Shaping a helical minibinder against a Deinococcus N-acetyltransferase

A methionine in a loop marks this site on the target, an N-acetyltransferase from Deinococcus. Around it lie other nonpolar side chains, and farther along the surface come several glutamates.

The target sequence, possibly one domain of the protein: MSDITIRNQTELKHYEAVLNGEVVAFAEYRPLEGAVMFAHTEVNESIEGKGIGSALIRQALDETRAAGKWVIPMCPFVVGFIQRHPEYVEAVNPQHRRIFGI

The starting binder, a minibinder of 68 residues: PSREERRREMAEFLAEVAAESFRKMVERIDREVKEFGLSPEEAQKLVRRKLADFLRMVRRMEEFLNAL

Predicted complex (target, then binder):
Amino acid sequence: MSDITIRNQTELKHYEAVLNGEVVAFAEYRPLEGAVMFAHTEVNESIEGKGIGSALIRQALDETRAAGKWVIPMCPFVVGFIQRHPEYVEAVNPQHRRIFGI
Amino acid sequence: PSREERRREMAEFLAEVAAESFRKMVERIDREVKEFGLSPEEAQKLVRRKLADFLRMVRRMEEFLNAL
């Protein structure tokens, strides 16, 4: 069984998805006062379409909100995720939602 | 700090994010062209898609600054 491990590397300021010992996707962020800005997401070309990027972003957003912080989805990949999963609109400060088209 | 100071600090921060994002975009394009042996036409489509995403992000950064 292939296992994906998703973990937050706080010193590197990114979430990463690890498959078979290799980092196959990452989501970089910058902590701000009361918020986390997600600035860049990369999913390896060879594994695109397998839902790994979505799983990565889901965990990152869930953990950000569990920590009581707003999500600022500056990264287009994260905007796209929220558009496909509207239940995550609530993770974004209402004052910012129009900016990101959500 | 004043509102103007916070806006200036955020603008500098977002400019740094944009610069790094652009650099990473260029590196990603280079990797994909080489890894998949993309034709010139395929590479052009990749560049156009990546650049459109980047420009959209920059526009949102500007809107974010204006909302501060």
């Amino acid at each position: 069984m292939s296992d994906i491990t998703i973990r937050n590397q706080t010193e590197l300021k990114h979430y990463e998805a690890v498959l078979n010992g290799e980092v196959v996707a990452f989501a970089e962020y910058r902590p701000l006062e009361g918020a986390v800005m997600f600035a860049h997401t990369e999913v390896n070309e060879s594994i695109e379409g397998k839902g790994i990027g979505s799983a990565l972003i889901r965990q990152a957003l869930d953990e950000t909100r569990a920590a009581g912080k707003w999500v600022i989805p500056m990264c287009p990949f994260v905007v796209g995720f929220i558009q496909r999963h509207p239940e995550y609109v609530e993770a974004v400060n209402p004052q910012h939602r129009r900016i990101f088209g959500i | 700090p004043s509102r103007e100071e916070r806006r200036r600090e955020m603008a500098e921060f977002l400019a740094e994010v944009a610069a790094e994002s652009f650099r990473k975009m260029v590196e990603r394009i280079d990797r994909e062209v080489k890894e998949f042996g993309l034709s010139p036409e395929e590479a052009q489509k990749l560049v156009r898609r990546k650049l459109a995403d980047f420009l959209r992000m920059v526009r949102r950064m500007e809107e974010f600054l204006n909302a501060l």

All structures and binding effects described here were inferred by computation, and none was observed in an experiment.

That methionine is the target's Met74, which the binder's second helix covered with Met57, Met61 and Phe64. The first helix ran across the target's strands toward its acidic loop residues Glu45 and Glu48. Each design was compared with the template, meaning the best sequence up to that point. Residues below are the binder's unless assigned to the target.

The first design combined Met10→Phe and Glu63→Asn. Met10 had grazed target Leu32, and Glu63 had rested on target Ile99. For this variant, binding was expected to be much weaker than the template's. No reliable pose emerged, and neither mutation could be singled out.

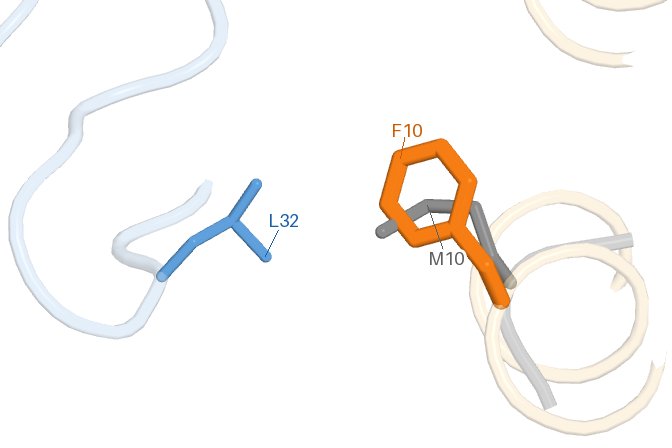
Met10→Phe beside target Leu32, with the old side chain gray, the new one orange and target residues blue. Here and below, any dashes link polar atoms that lie close in one sampled model; the text goes by what most predictions agree on, which may be fewer bonds.

Next came Leu14→Arg with Arg28→Ile. Leu14 had packed against target Met37, while Arg28 had formed salt bridges to target Glu45 and Glu48 and a hydrogen bond to the target's Val43 backbone. The pair appeared inconsequential for predicted binding. Neither new residue held a steady contact, but the binder docked differently, which may have offset the losses.

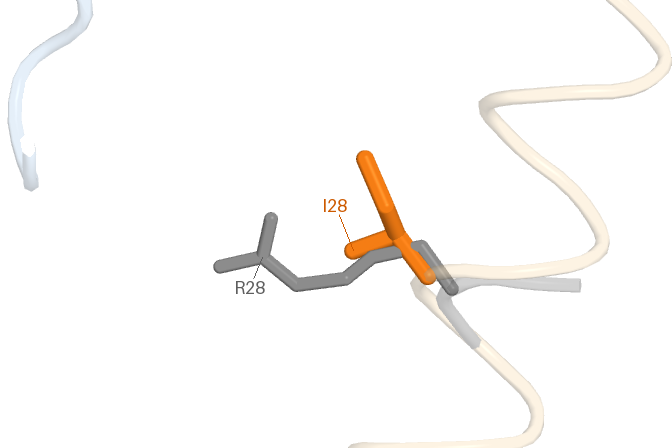
Arg28→Ile, with the old binder overlaid on the new pose and no target residue near enough to draw.

Glu32→Arg was paired with Ala67→Glu. Glu32 had sat near the like charges of target Glu45 and Glu48, and Ala67 had brushed target Ile99. This was unfavorable for modelled binding. Glu67 gained a salt bridge to target Arg98, but Arg32 found no stable partner, and Arg28 lost its hold on the target's Val43 backbone and Glu48. Perhaps the neighboring arginines repelled each other.

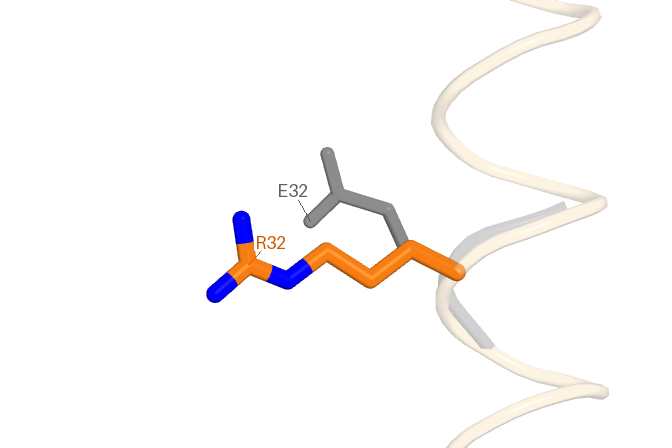
Glu32→Arg, with the old binder overlaid on the new pose and no target residue within drawing range.

Asp53→Phe and Phe64→Tyr followed. Asp53 had hardly reached target Pro76, whereas Phe64 had nestled against target Ile72, Met74 and His96. The change hurt predicted binding badly. The complex could not be modelled with confidence, so no contacts were available to explain why.

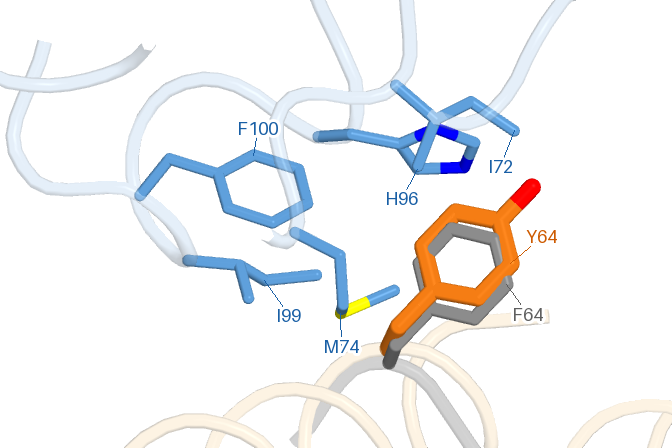
Phe64→Tyr among target Ile72, Met74, His96, Ile99 and Phe100.

Another design joined Phe64→Asn to Arg60→Gln. Arg60 had lain across target Ile99 and Phe100, hydrogen bonding to the latter's backbone. Binding was expected to be weaker than the template's. The binder shifted, placing Gln60 against target Ala39 and His40, while Asn64 hydrogen bonded to the backbone of target Ala39 and Met74. These bonds may not have repaid the loss of a buried ring.

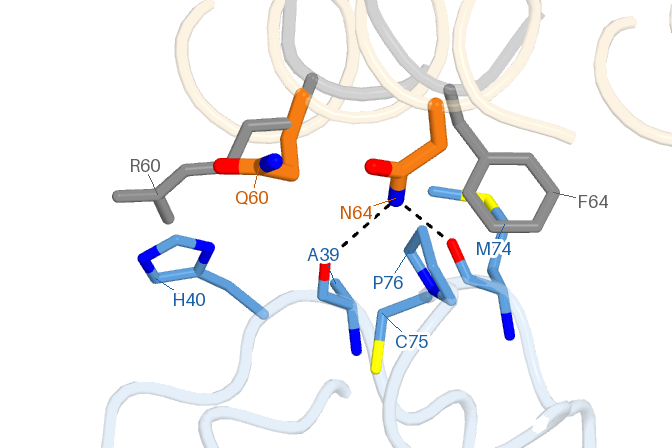
Phe64→Asn and Arg60→Gln near target Ala39, His40, Met74, Cys75 and Pro76, with the old binder overlaid on the new pose.

Val17→Ile enlarged a side chain that had packed on target Ala39. It appeared beneficial to predicted binding, and this design became the template. Ile17 kept the same partner, and its extra carbon probably filled space above the small alanine. Glu20 also came close to the like charge of target Glu28.

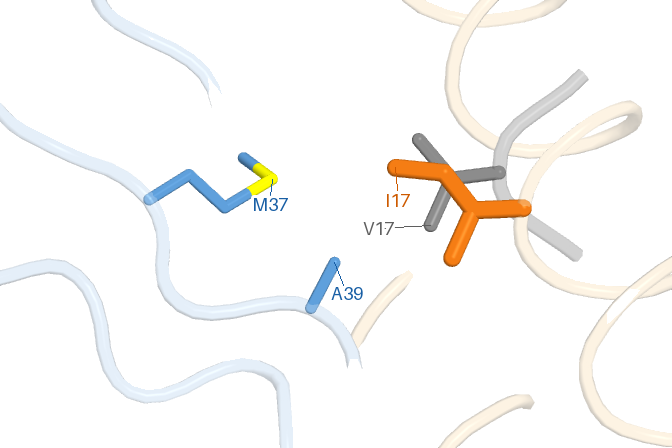
Val17→Ile beside target Met37 and Ala39.

Met10→Lys put a charge on the residue that had skimmed target Leu32. It was unfavorable for computed binding. The binder adopted another pose, with Lys10 against target Ile99, suggesting that even a peripheral residue could influence docking.

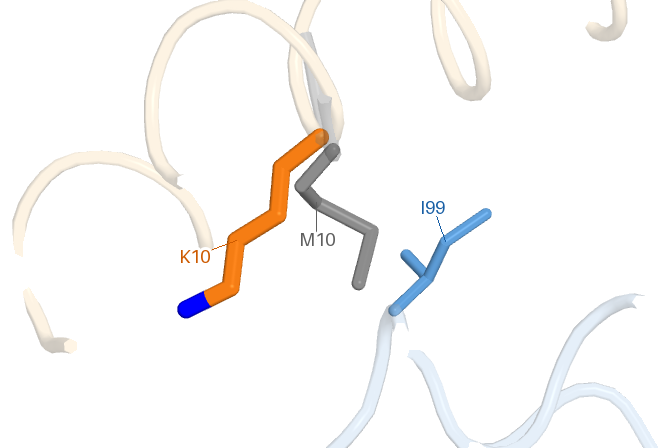
Met10→Lys near target Ile99, with the old binder overlaid on the new pose.

Leu14→Val shortened a side chain resting on target Met37. The change hurt predicted binding greatly. Val14 made no lasting contact, and Arg60 lost a hydrogen bond to the target's Ile99 backbone. Valine was probably too short for this pose; the earlier arginine had been tolerated only alongside another mutation and a different docking.

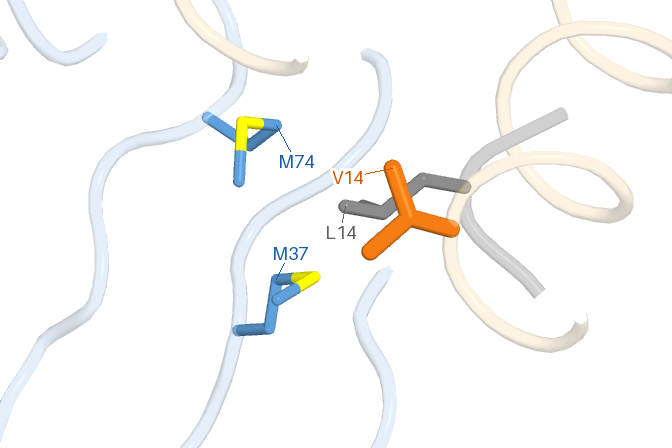
Leu14→Val near target Met37 and Met74.

Met61→Leu altered a residue packed against target Met74. For this variant, binding was expected to be far weaker than the template's. No dependable pose was found. Both side chains are nonpolar, so shape was the likely cause: methionine is slender and flexible, while leucine branches.

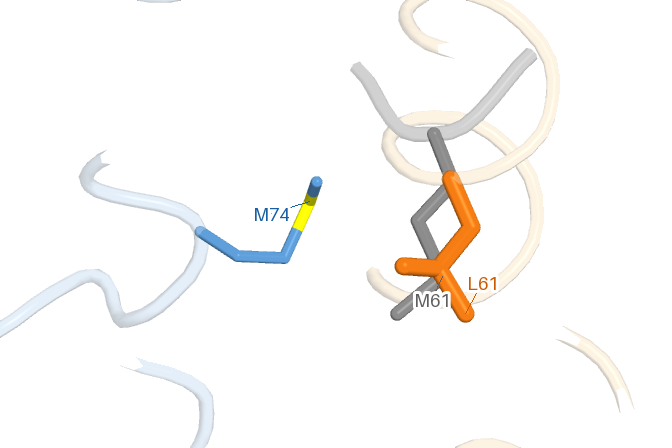
Met61→Leu beside target Met74.

Lys24→Ile replaced a lysine that had formed a salt bridge with target Glu28 and leaned on target His40. It appeared detrimental to modelled binding. The pose changed, and Ile24 met target Arg30 and Ala39 instead. Nonpolar packing seemed a poor substitute for the lysine's charge and reach.

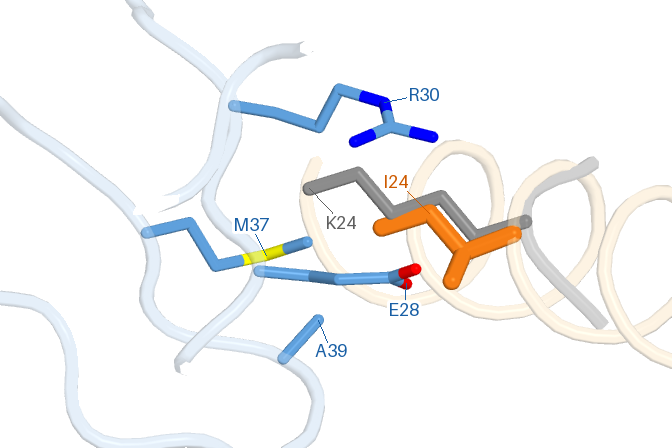
Lys24→Ile near target Glu28, Arg30, Met37 and Ala39, with the old binder overlaid on the new pose.

Arg31→Lys was combined with Phe64→Tyr. Arg31 had paired with target Glu42, and Phe64 had sat on target Ile72, Met74 and His96. This was strongly unfavorable for predicted binding. Tyr64 kept those neighbors and added target Met37, and Met10 settled on target Leu32, but Lys31 lost the salt bridge. Lysine's shorter reach may have contributed.

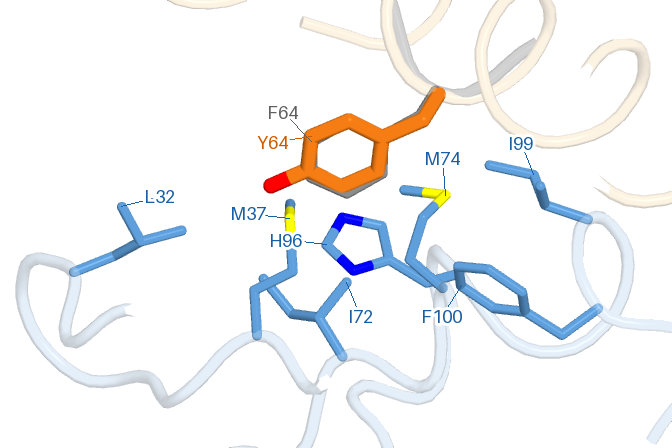
Phe64→Tyr among target Leu32, Met37, Ile72, Met74, His96, Ile99 and Phe100.

Phe36→His came with Met61→Leu, at residues that had touched target Glu45 and Met74, respectively. The change severely hurt computed binding. No credible pose resulted. Since Leu61 alone had done the same, little could be learned about His36.

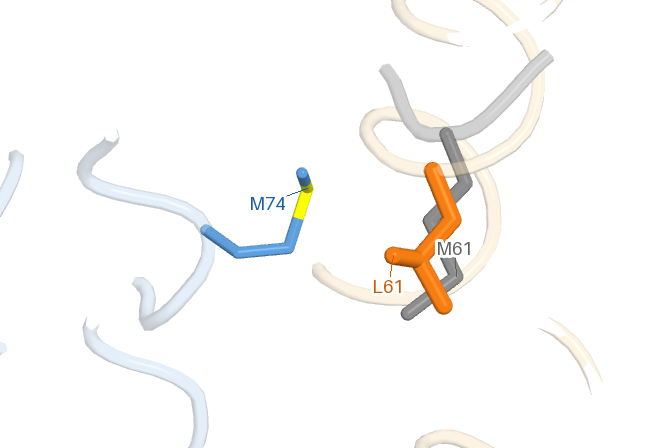
Met61→Leu next to target Met74.

Glu32→Asp trimmed an acidic side chain lying against target Glu45. Binding was expected to be on par with the template's. Asp32 remained near that like charge, and Arg28 lost its hydrogen bond to the target's Val43 backbone, which evidently mattered little here. The template was kept.

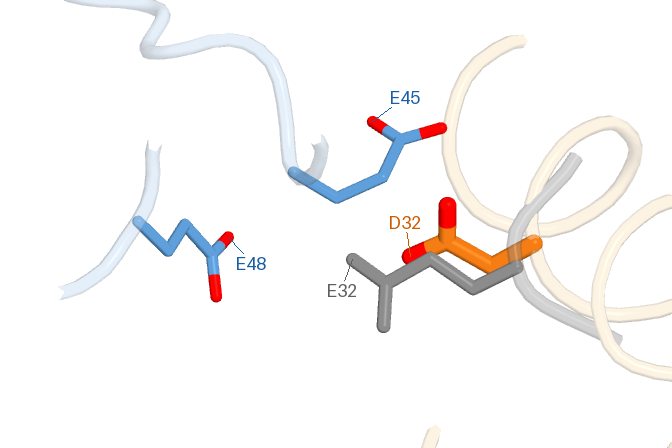
Glu32→Asp near target Glu45 and Glu48.

Phe64→Tyr was then made alone, adding a hydroxyl to the ring that met target Ile72, Met74 and His96. It appeared detrimental to predicted binding. Tyr64 retained these contacts and reached target Met37, while Phe13 lost touch with that methionine. A polar group was probably ill suited to this largely nonpolar hollow, in keeping with the earlier tyrosine and asparagine designs.

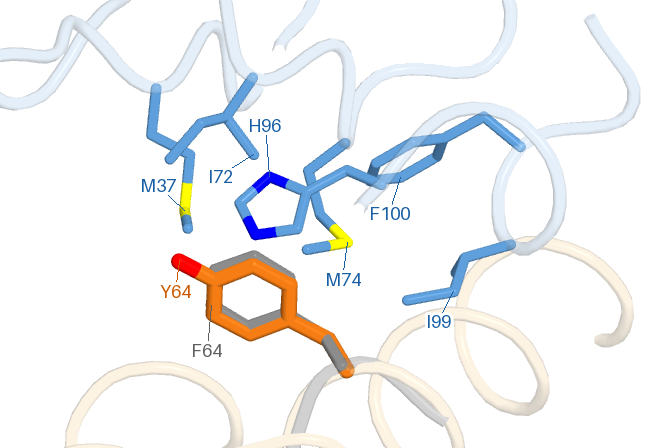
Phe64→Tyr surrounded by target Met37, Ile72, Met74, His96, Ile99 and Phe100.

Glu20→His accompanied Glu63→Asp. Glu20 had been near target Glu28, and Glu63 had lain on target Ile99. The pair was neutral for modelled binding and was not retained. Asp63 kept its contact. His20 hydrogen bonded to target Glu28 and touched target His40, but Lys24 lost its salt bridge, so one partner for that glutamate may simply have replaced another.

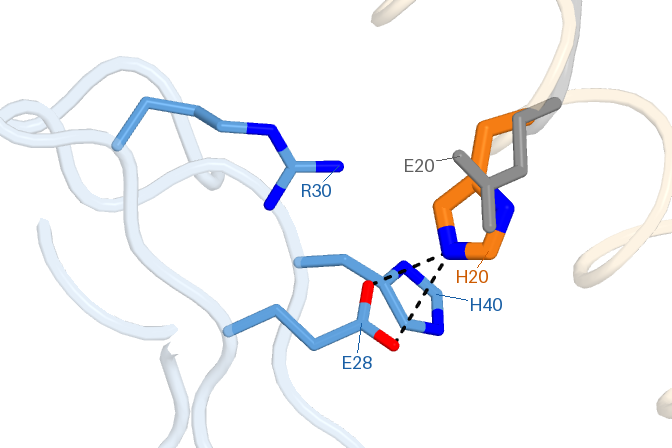
Glu20→His near target Glu28, Arg30 and His40.

Phe13→Leu removed a ring that had pressed on target Arg30, Leu32 and Met37. The change helped predicted binding greatly and gave a new template, which still carried Ile17. Leu13 touched only target Arg30, while Phe64 gained contact with target Phe100. The bulky ring may have kept the binder from seating closely elsewhere.

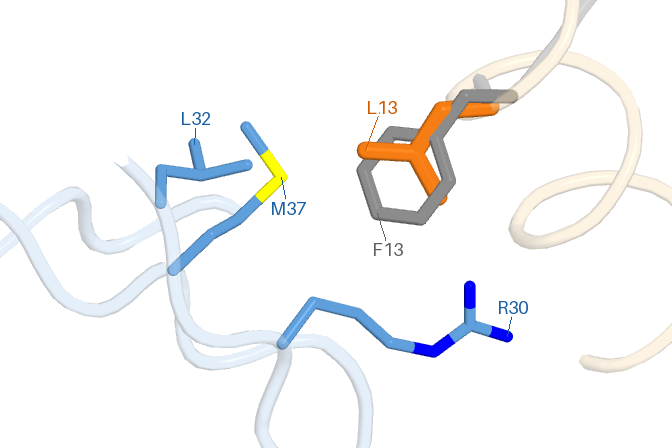
Phe13→Leu beside target Arg30, Leu32 and Met37.

Lys24→Ala cut back the side chain that engaged target Glu28 and His40. For this variant, binding was expected to be much weaker than the template's. Ala24 had no steady partner, Leu13 left target Arg30, and Phe64 left target Met37. Together with the isoleucine result, this suggested that the lysine helped position the whole binder.

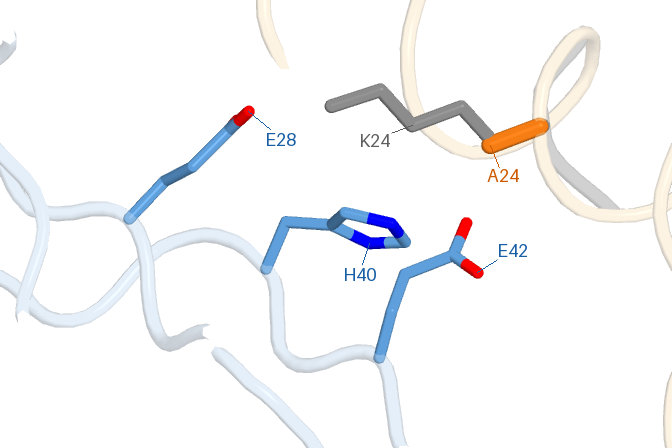
Lys24→Ala near target Glu28, His40 and Glu42.

Ser21→Asn was made with Arg60→Asn. Ser21 had scarcely touched target His40, while Arg60 had packed on target Ile99 and Phe100 and hydrogen bonded to their backbone. The pair appeared beneficial to predicted binding and was carried forward. Asn21 hydrogen bonded to target His40 and the target's Ala39 backbone, whereas Asn60 kept only its packing on target Phe100. The new bonds offered a plausible explanation, though neither mutation was tested alone.

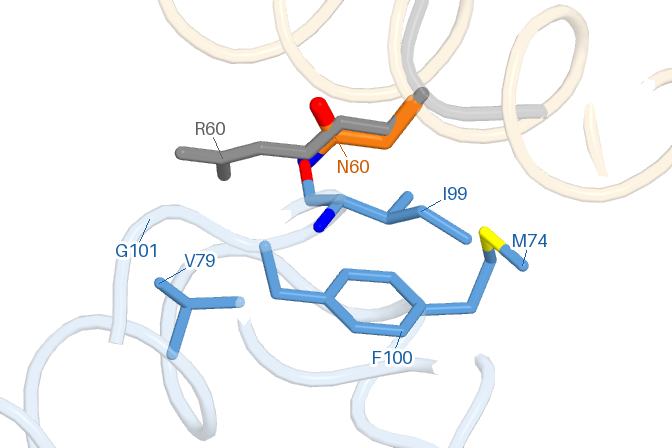
Arg60→Asn near target Met74, Val79, Ile99, Phe100 and Gly101.

Glu35→Gln was paired with Phe64→Ser. Glu35 had been near the like charge of target Glu45, and Phe64 now contacted target Met37, Ile72, Met74, His96 and Phe100. This was highly unfavorable for computed binding. No trustworthy pose remained. Losing the ring was the likelier cause, given the other results at position 64, but it was not isolated.

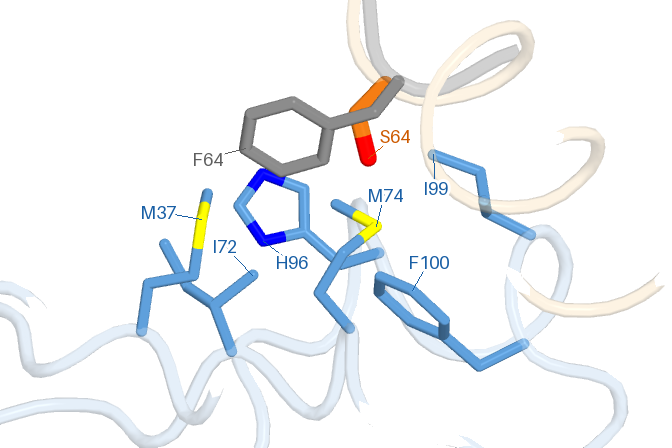
Phe64→Ser among target Met37, Ile72, Met74, His96, Ile99 and Phe100, with the variant overlaid on the earlier design's pose.

The best design overall carried Phe13→Leu, Val17→Ile, Ser21→Asn and Arg60→Asn. Its interface was modelled with confidence, and its predicted binding was far stronger than the starting binder's.

The final sequence: PSREERRREMAELLAEIAAENFRKMVERIDREVKEFGLSPEEAQKLVRRKLADFLRMVRNMEEFLNAL

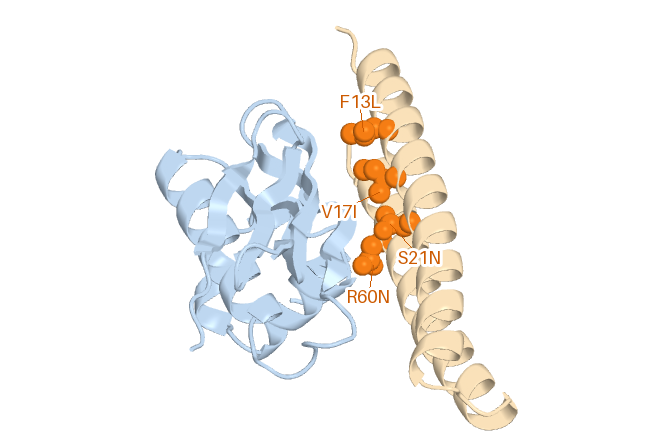
The final complex, with the target pale blue, the binder pale orange and the side chains that differ from the start as orange spheres.

Around target Met74, the predictions favored closely fitted nonpolar side chains: phenylalanine at binder position 64, flexible methionine at 61 and leucine at 14, with the untested Met57 alongside. Over the target's strands, they favored leucine rather than phenylalanine at 13, and isoleucine at 17 above target Ala39.

On the polar side, they favored lysine at 24 facing target Glu28 and, as a pair, asparagines at 21 and 60, the former hydrogen bonding to target His40. Arg28 and Arg31 complemented target Glu42, Glu45 and Glu48, although neither was tested alone.

The substitutions to avoid, by these predictions, were polar groups at 64, leucine at 61, valine at 14, lysine at 10 and nonpolar residues at 24. Designs that removed a like charge near the target's glutamates showed no net gain, though each carried a second mutation.